# Mutating a minibinder against Bacillus subtilis YwjG

The binder covers a mixed polar and nonpolar surface of YwjG, an uncharacterized protein from Bacillus subtilis. The patch runs from the exposed face of a helix across neighboring loops and strands, and offers charged side chains, aliphatic surface and accessible backbone groups.

Target sequence: MLKIFTTQLTGIFSRIQDKESDAIEDGARLLAQAVISGHSIYLYGANELQGVFYEATESKEPFPSVKAFPENAEEVTESDRVLMFCSGTGTAEEQELAKELYEKGAGVVCVSPAAKDSAGIEQYCDVHIDSKLKMPLVPDEDGTRYGFPSLMTALYVYHALSFTLKEILQEYA

The starting design, a 67-residue helical minibinder: SIVVRVKDVVEAGIFREEDIKLFLPKFKLLNEEKKKEVIEILKKGKEETEDEEQRKALEKFIEIGEQ

In silico complex, binder last:
């Protein structure tokens, strides 16, 4: 089972690297605008995806200018940027939040699996990065599946953004 | 609106050609008054900037935005 999980997870990372590199570059550039102009990057993480915020703030290599997404979205200004790690393709609540931010003019980067016909959260983001995780990776004995590494795949995208952001910031140094 | 975002980036001296695709979709949705406002910010930045990469990027965005 671990070999199956490792193979599937590695395949997801490879597809992100191959297919999402332009979106990751675009996202990192949008976020860099807040860092250099002295504004904030508000990080939203659904449920277990709050773990990305702890990585961004508590690791030895923190992500610059990051703040916890506020309870009141009105605190986010059009000069700020938002990085959203969404539940599935974006819940109705997450889509309404993203729409509010989008209409305000805040720069929004969303990370989630892509929805069919772009009907998910991506319709309300400036940049959407497809995390490629749509179903559990490991088959069980009864034909069901388990092993849904949402935080692992989110952290892969997070690190890709972090490395790309570092490179972009060095261009201005 | 993106008017503030464009102003922040231009005044910080960090506008680059790669940024055009991040602004252009929302720029096209602006009313004519707001489009003119953005173009004025870009033109002022072009005249004032000492950064050649920013100047070139601003020139390109102005050209696209005035089409």
């Amino acid at each position: 089972m671990l070999k199956i999980f490792t193979t599937q997870l590695t395949g997801i990372f490879s597809r992100i690297q191959d297919k999402e590199s332009d979106a990751i570059e675009d996202g990192a550039r949008l976020l860099a605008q807040a860092v250099i102009s002295g504004h904030s990057i508000y990080l939203y993480g659904a449920n277990e995806l709050q773990g990305v915020f702890y990585e961004a703030t508590e690791s030895k290599e923190p992500f610059p200018s990051v703040k916890a997404f506020p309870e009141n979205a009105e605190e986010v200004t059009e000069s700020d940027r938002v990085l959203m790690f969404c539940s599935g393709t974006g819940t109705a609540e997450e889509q309404e939040l993203a729409k509010e931010l989008y209409e305000k003019g805040a720069g929004v980067v969303c990370v989630s699996p892509a929805a069919k016909d772009s009907a998910g959260i991506e319709q309300y983001c400036d940049v959407h990065i497809d995390s490629k995780l749509k179903m559990p990776l490991v088959p069980d004995e009864d034909g069901t599946r388990y092993g849904f590494p949402s935080l692992m795949t989110a952290l892969y995208v997070y690190h890709a953004l972090s490395f790309t952001l570092k490179e972009i910031l060095q261009e201005y140094a | 609106s993106i008017v503030v975002r464009v102003k922040d980036v231009v005044e910080a001296g960090i506008f680059r050609e790669e940024d055009i695709k991040l602004f252009l979709p929302k720029f096209k949705l602006l009313n004519e008054e707001k489009k003119k406002e953005v173009i004025e910010i870009l033109k002022k930045g072009k005249e004032e900037t000492e950064d050649e990469e920013q100047r070139k990027a601003l020139e390109k965005f102005i050209e696209i935005g005035e089409q």

On the binder's first helix, V4, R5, D8, V9 and A12 meet target E78, R81, S79, Q33 and S37, respectively. Binder I14, in the following loop, lies against target Q33, I36 and Y172. The second helix reaches target D26, R29, L30, Y102 and D126.

All structures and outcomes here come from computational prediction, and none has been tested experimentally. Each round applies script-chosen mutations to the running best, initially the starting design.

## Round 1: A12→S and R55→K

With A12→S and R55→K, predicted binding is essentially unchanged. Binder A12 rests on target S37, while the more polar serine only grazes target I36 and S37. Binder position 55, on the fourth helix, has no lasting target contact with either side chain. The starting design stays.

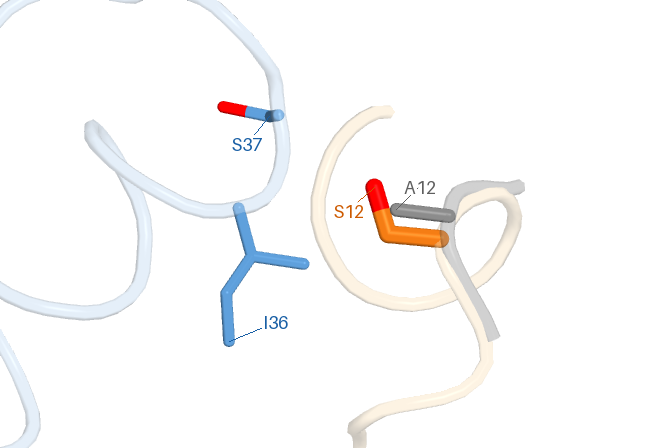
A12→S beside target I36 and S37, with the old side chain in gray, the new one in orange and target residues in blue. Here and below, any dashes link polar atoms that lie close in one sampled model; the description keeps to bonds found in a majority of the models.

## Round 2: E18→Q and L22→P

The pair E18→Q and L22→P underperforms badly in silico and is dropped. In the running best, binder E18 leans on target R29, and binder L22 covers target D26, R29 and L30. The mutant cannot be placed reliably. Proline lacks the backbone NH that a helix uses, so it may distort the second helix, though its effect is not isolated.

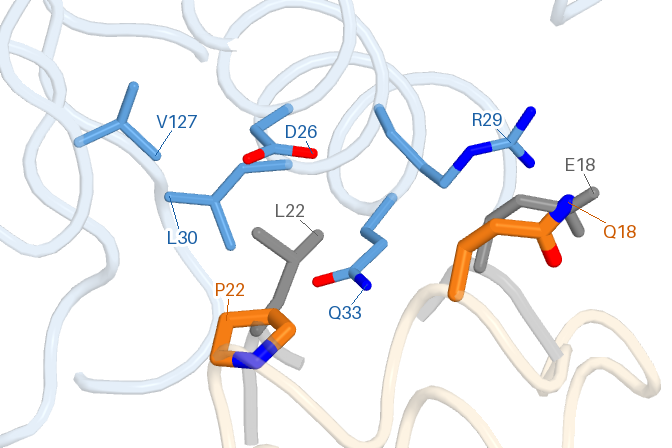
L22→P and E18→Q with target D26, R29, L30, Q33 and V127.

## Round 3: V4→P and R5→Q

Together, V4→P and R5→Q are computed to be about neutral, and neither is kept. Proline takes over valine's contact with target E78. Glutamine gives up arginine's salt bridge to target D126, but removes a positive charge beside target R81 and hydrogen bonds to that residue and to the backbone of target E78 and G105. These gains and losses plausibly cancel.

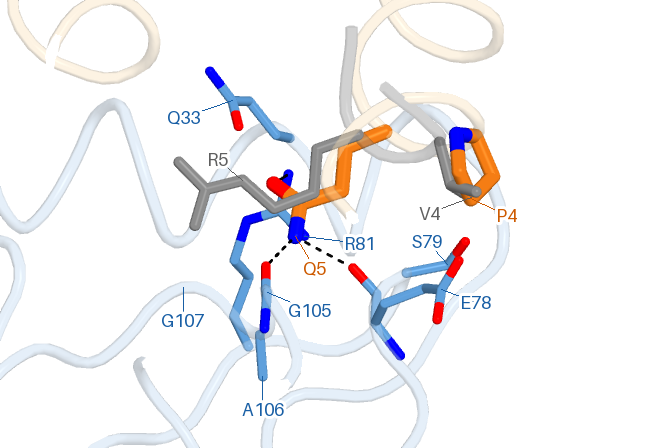
R5→Q and V4→P near target E78, S79, R81 and G105.

## Round 4: D19→Q and L22→W

After D19→Q and L22→W, predicted binding is much weaker, so the running best stands. Binder D19 only skims target R29, Q33 and Y172, whereas binder L22 sits directly on the target helix. With no dependable pose for the mutant, contacts cannot show whether the lost charge, the larger ring or their combination is responsible.

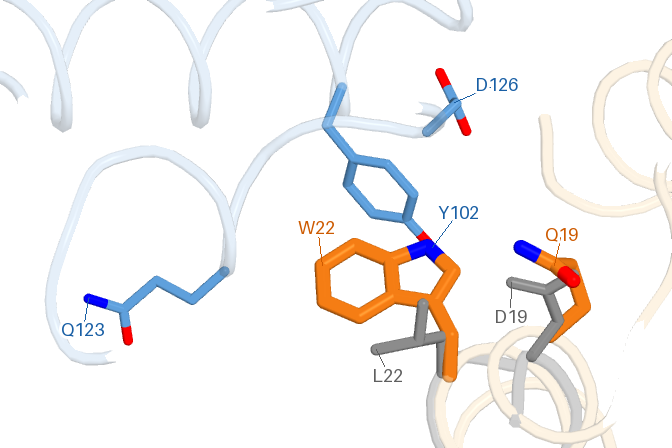
L22→W and D19→Q with target Y102, Q123 and D126, the old binder superposed on the new pose.

## Round 5: A12→D and E50→K

The variant carrying A12→D and E50→K underperforms in silico and is set aside. Its placement is uncertain. Binder E50 is a loop residue without a stable target contact, so suspicion falls on position 12, where a carboxylate may be costly to shield from water in the spot where alanine meets target S37.

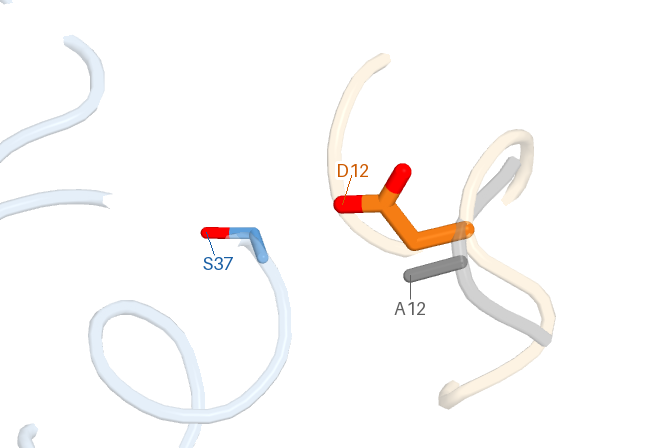
A12→D next to target S37.

## Round 6: D8→N and L22→Y

Combining D8→N with L22→Y is computed to be strongly unfavorable, and the pair is discarded. Beforehand, binder D8 hydrogen bonds to target S79 and binder L22 lies against target D26, R29 and L30; afterward, no trustworthy pose emerges. Asparagine largely preserves aspartate's shape, making tyrosine the likelier cause, but this round does not separate them.

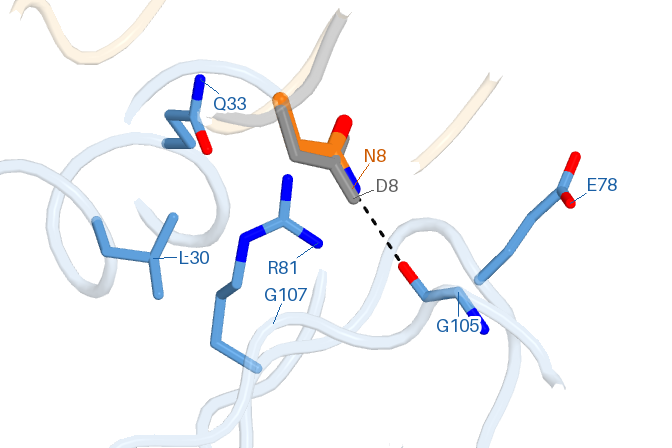
D8→N with target Q33, E78, R81 and G105, the old binder overlaid on the new pose.

## Round 7: V9→I and A12→N

V9→I and A12→N make predicted binding far weaker, leaving the starting design in place. The original side chains sit a helical turn apart and touch target Q33 and S37. Enlarging both at once may crowd this face, although the mutant's pose is too uncertain to confirm it.

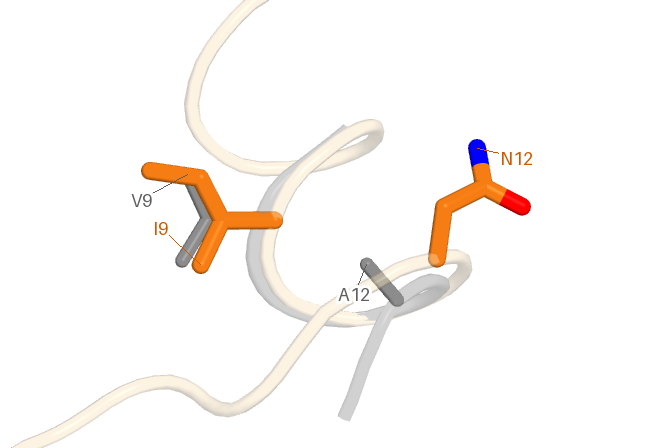
V9→I and A12→N, with the old binder laid over the new pose and no target residue near enough to draw.

## Round 8: R5→Q, K26→R and L29→K

The triple mutant R5→Q, K26→R and L29→K outperforms the starting design in silico by a wide margin and becomes the running best.

Binder R26 keeps lysine's packing against target Y102 and its salt bridge to target D126, and adds hydrogen bonds to the backbone of target Y102 and A106. A guanidinium group can donate in several directions, which suits this cluster of acceptors. Binder Q5 loses the salt bridge to target D126, but rests on target R81 without charge repulsion and bonds to the backbone of target G105. Binder K29 just brushes target Y102, where leucine had no persistent contact. Since R5→Q was part of a neutral pair in round 3, R26 is a plausible main contributor, though no variant isolates it.

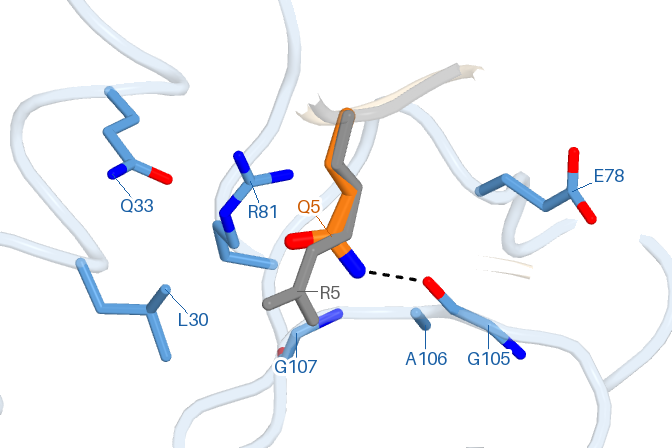
R5→Q among target E78, R81, G105 and A106.

## Round 9: F23→Y and R26→Y

Introducing F23→Y and R26→Y is computed to be highly unfavorable, and the round 8 design is retained. The mutant has no reliable bound arrangement. Binder F23 makes only glancing contact with target Q33, so it has little to lose there. Tyrosine at position 26, however, cannot reproduce arginine's salt bridge or its spread of backbone hydrogen bonds, which may explain the drop.

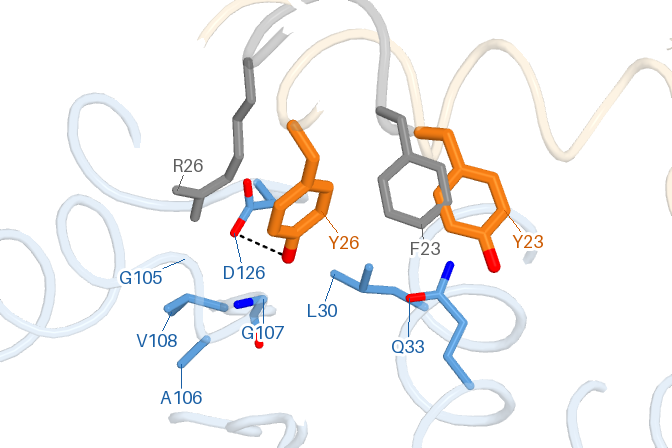
R26→Y and F23→Y with target Q33, G105, A106 and D126.

## Round 10: A12→V, L22→W and F23→Q

With A12→V, L22→W and F23→Q, the design performs about level with the running best in silico and is not adopted. Valine extends alanine's contact to target I36, and tryptophan keeps leucine's partners while reaching target D126 and V127. Against that, binder Q23 makes no regular contact, and binder R16 and E18 come away from target Y172 and R29. Tryptophan can evidently fit at position 22 in this setting, so size alone does not explain round 4.

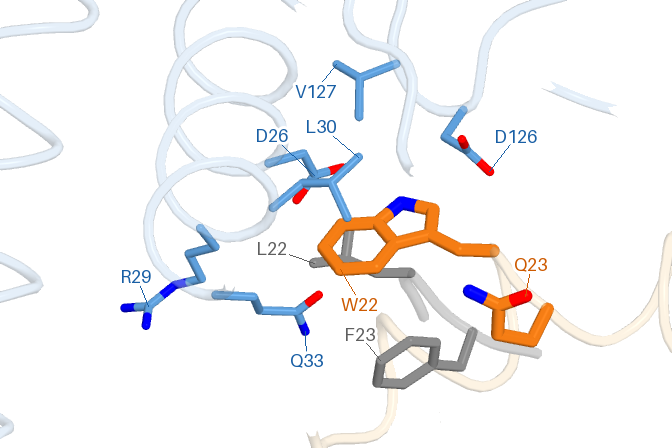
L22→W and F23→Q with target D26, R29, L30, Q33, D126 and V127.

## Round 11: D8→R and I14→L

D8→R paired with I14→L gives much weaker predicted binding and is rejected. The binder shifts on the target. Its R8 lies on target I36 and S37 in place of aspartate's hydrogen bond to target S79, while its L14 keeps target Y172 but trades I36 for E171. Either the long arginine or leucine's different branching could be displacing the first helix and its loop.

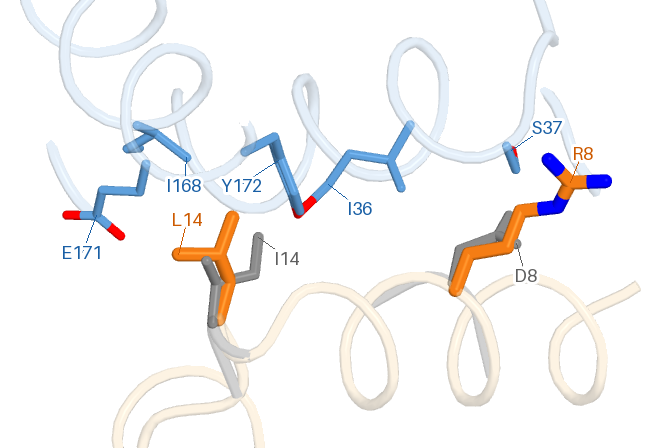
I14→L and D8→R with target I36, S37, E171 and Y172, the old binder aligned to the new pose.

## Round 12: V4→P and Q5→R

For V4→P and Q5→R, predicted binding is stronger, and both mutations enter the running best. Binder P4 holds valine's contact with target E78, though not with S79; it lies near the start of the helix, where proline is usually tolerated. Binder R5 keeps the hydrogen bond to the backbone of target G105 and now covers target S79 as well as R81. Nearby, binder D8 switches its hydrogen bond from target S79 to H39. The new packing may offset the like charge beside target R81, but the gain belongs to the pair.

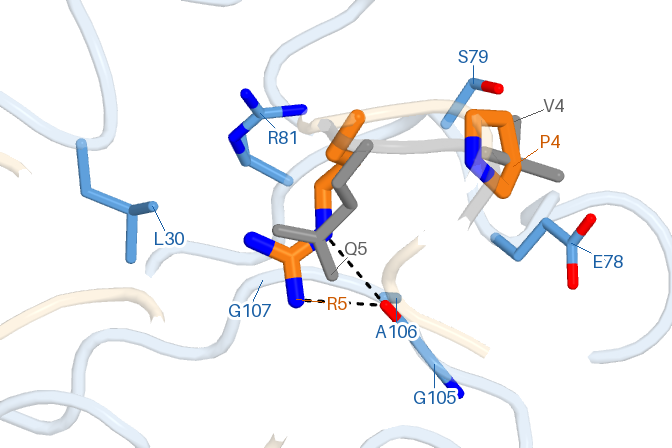
Q5→R and V4→P against target E78, S79, R81 and G105.

## Round 13: R5→L and E18→Q

R5→L and E18→Q leave predicted binding about where it was, so the running best is unchanged. Leucine still touches target S79, but sheds both the bond to target G105 and the repulsion from target R81. Binder Q18 stays against target R29 and adds a hydrogen bond to it. These exchanges appear to balance.

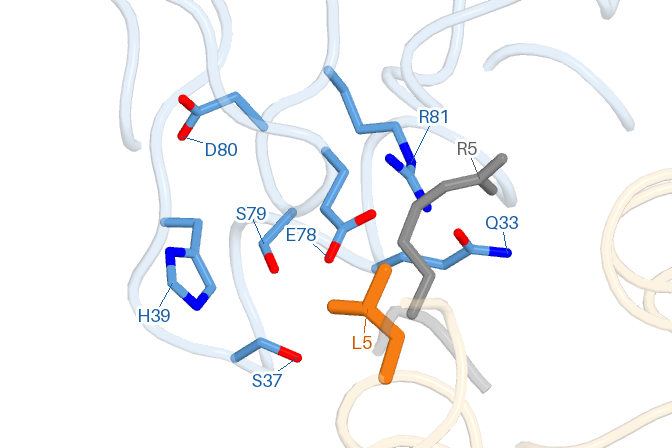
R5→L near target H39, E78, S79 and R81.

## Round 14: P4→N and D8→Q

The combination of P4→N and D8→Q is computed to be unfavorable and goes no further. Binder N4 adds a hydrogen bond to target E78, and binder Q8 bonds to target S37 instead of H39. Elsewhere, binder R5 gains a salt bridge to target D126, while binder D19 loses target R29 and Q33 and binder R26 loses target G105. New polar contacts on the first helix may come at the second helix's expense.

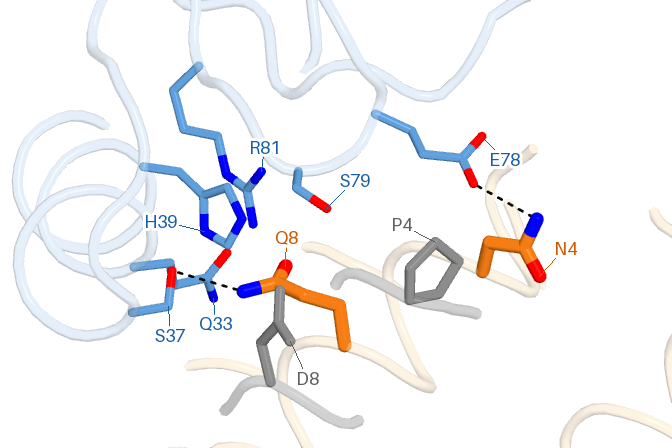
D8→Q and P4→N with target S37, H39, E78 and S79.

## Round 15: R5→Q and G65→A

Carrying R5→Q and G65→A, the design underperforms in silico and is not kept. Binder Q5 retains target R81 and G105, gives up packing on target S79 and bonds to the backbone of target E78. Binder position 65 stays off the interface. The contacts do not readily explain the decline, and an effect of alanine on the binder's own fold remains possible.

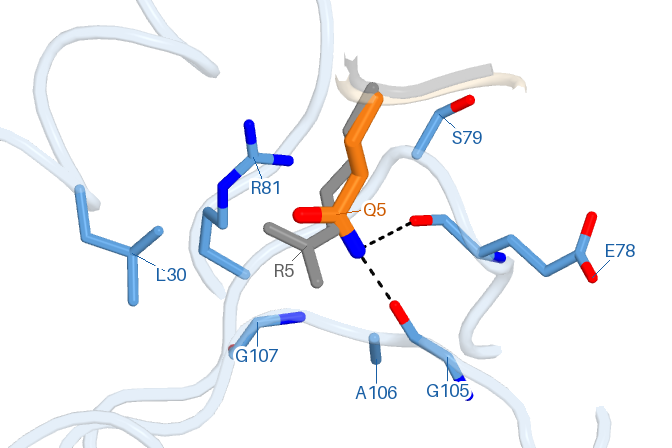
R5→Q beside target E78, S79, R81 and G105.

## Round 16: V9→S and K21→H

With V9→S and K21→H, predicted binding is weaker, and the round 12 design carries on. Serine hardly reaches target Q33, which valine covered. Histidine still touches target D26, but offers a hydrogen bond where lysine made a salt bridge. Binder D19 and L22 also slip off target R29. Reduced packing and the lost charge pair could both contribute.

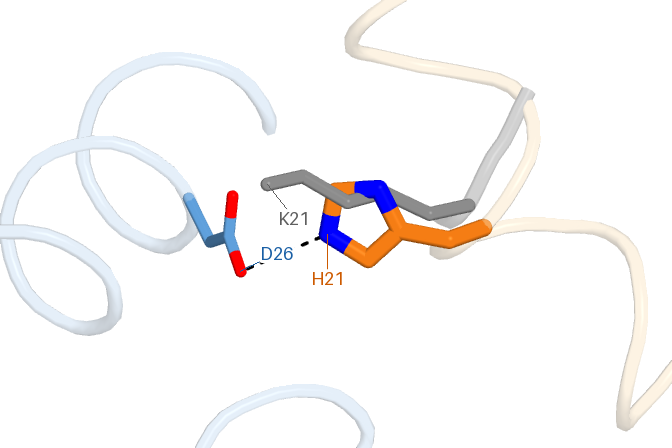
K21→H facing target D26.

## Round 17: D8→N and F23→Y

D8→N together with F23→Y is computed to be slightly favorable, giving a new running best. Binder N8 hydrogen bonds to target S37 rather than H39 and rests on target S79. Where phenylalanine scarcely met target Q33, binder Y23 packs against it and hydrogen bonds to target Q33 and R81, suggesting that the added hydroxyl suits this polar spot. The acceptance of both mutations here points toward their partners, L22→Y and R26→Y, as the trouble in rounds 6 and 9, although the backgrounds differ.

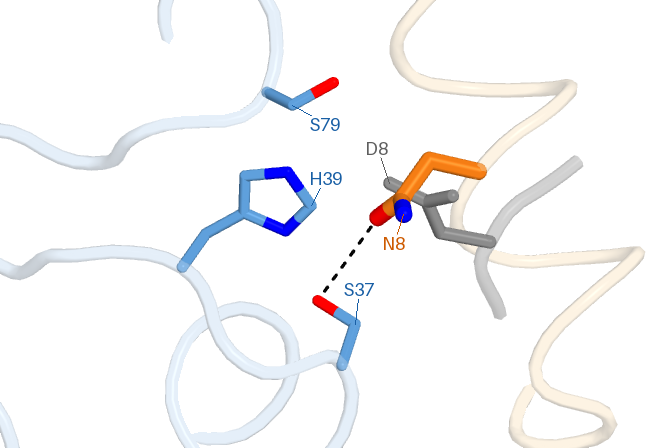
D8→N with target S37, H39 and S79.

## The final design

The round 17 design is the best overall, with far stronger predicted binding than the start. It carries V4→P, D8→N, F23→Y, K26→R and L29→K, with position 5 back at arginine, and its interface is modelled with confidence.

Final sequence: SIVPRVKNVVEAGIFREEDIKLYLPRFKKLNEEKKKEVIEILKKGKEETEDEEQRKALEKFIEIGEQ

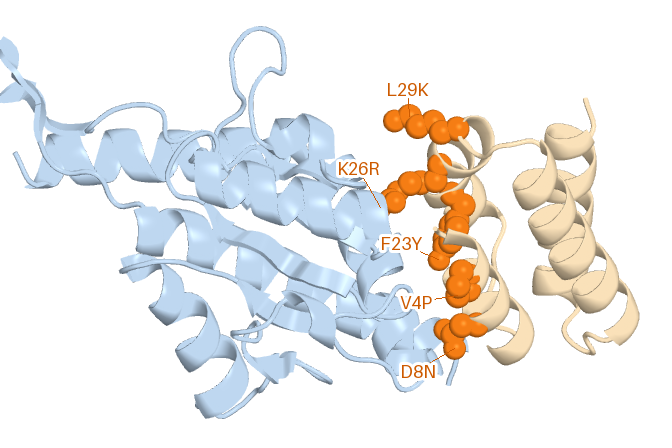
The whole final complex, with the target in pale blue, the binder in pale orange and side chains that differ from the start as orange spheres.

## What this target wants from a binder

On the binder's second helix, the predictions favor arginine at 26, pairing with target D126 and bonding to the backbone of target Y102 and A106. They also favor lysine at 21 opposite target D26, leucine at 22 over target R29 and L30 and, more tentatively, tyrosine at 23 toward target Q33 and R81.

On the first helix and its loop, the preferred set is proline at 4 against target E78, asparagine or aspartate at 8 near target S37 and S79, valine at 9 on target Q33, and isoleucine at 14 against target I36 and Y172. Position 5 ends as arginine but accepts glutamine or leucine in some combinations, and position 12 accepts small, uncharged alanine, serine or valine.

Because every mutation comes with a partner, the cautions are inferences. The predictions argue against proline or tyrosine at binder position 22, loss of the positive charge at 21 or 26, longer side chains at 8, aspartate or asparagine at 12, and the replacements tried at 9 and 14. Overall, they favor compact side chains along the target helix, flanked by hydrogen bond donors that reach the target's acidic groups and exposed backbone.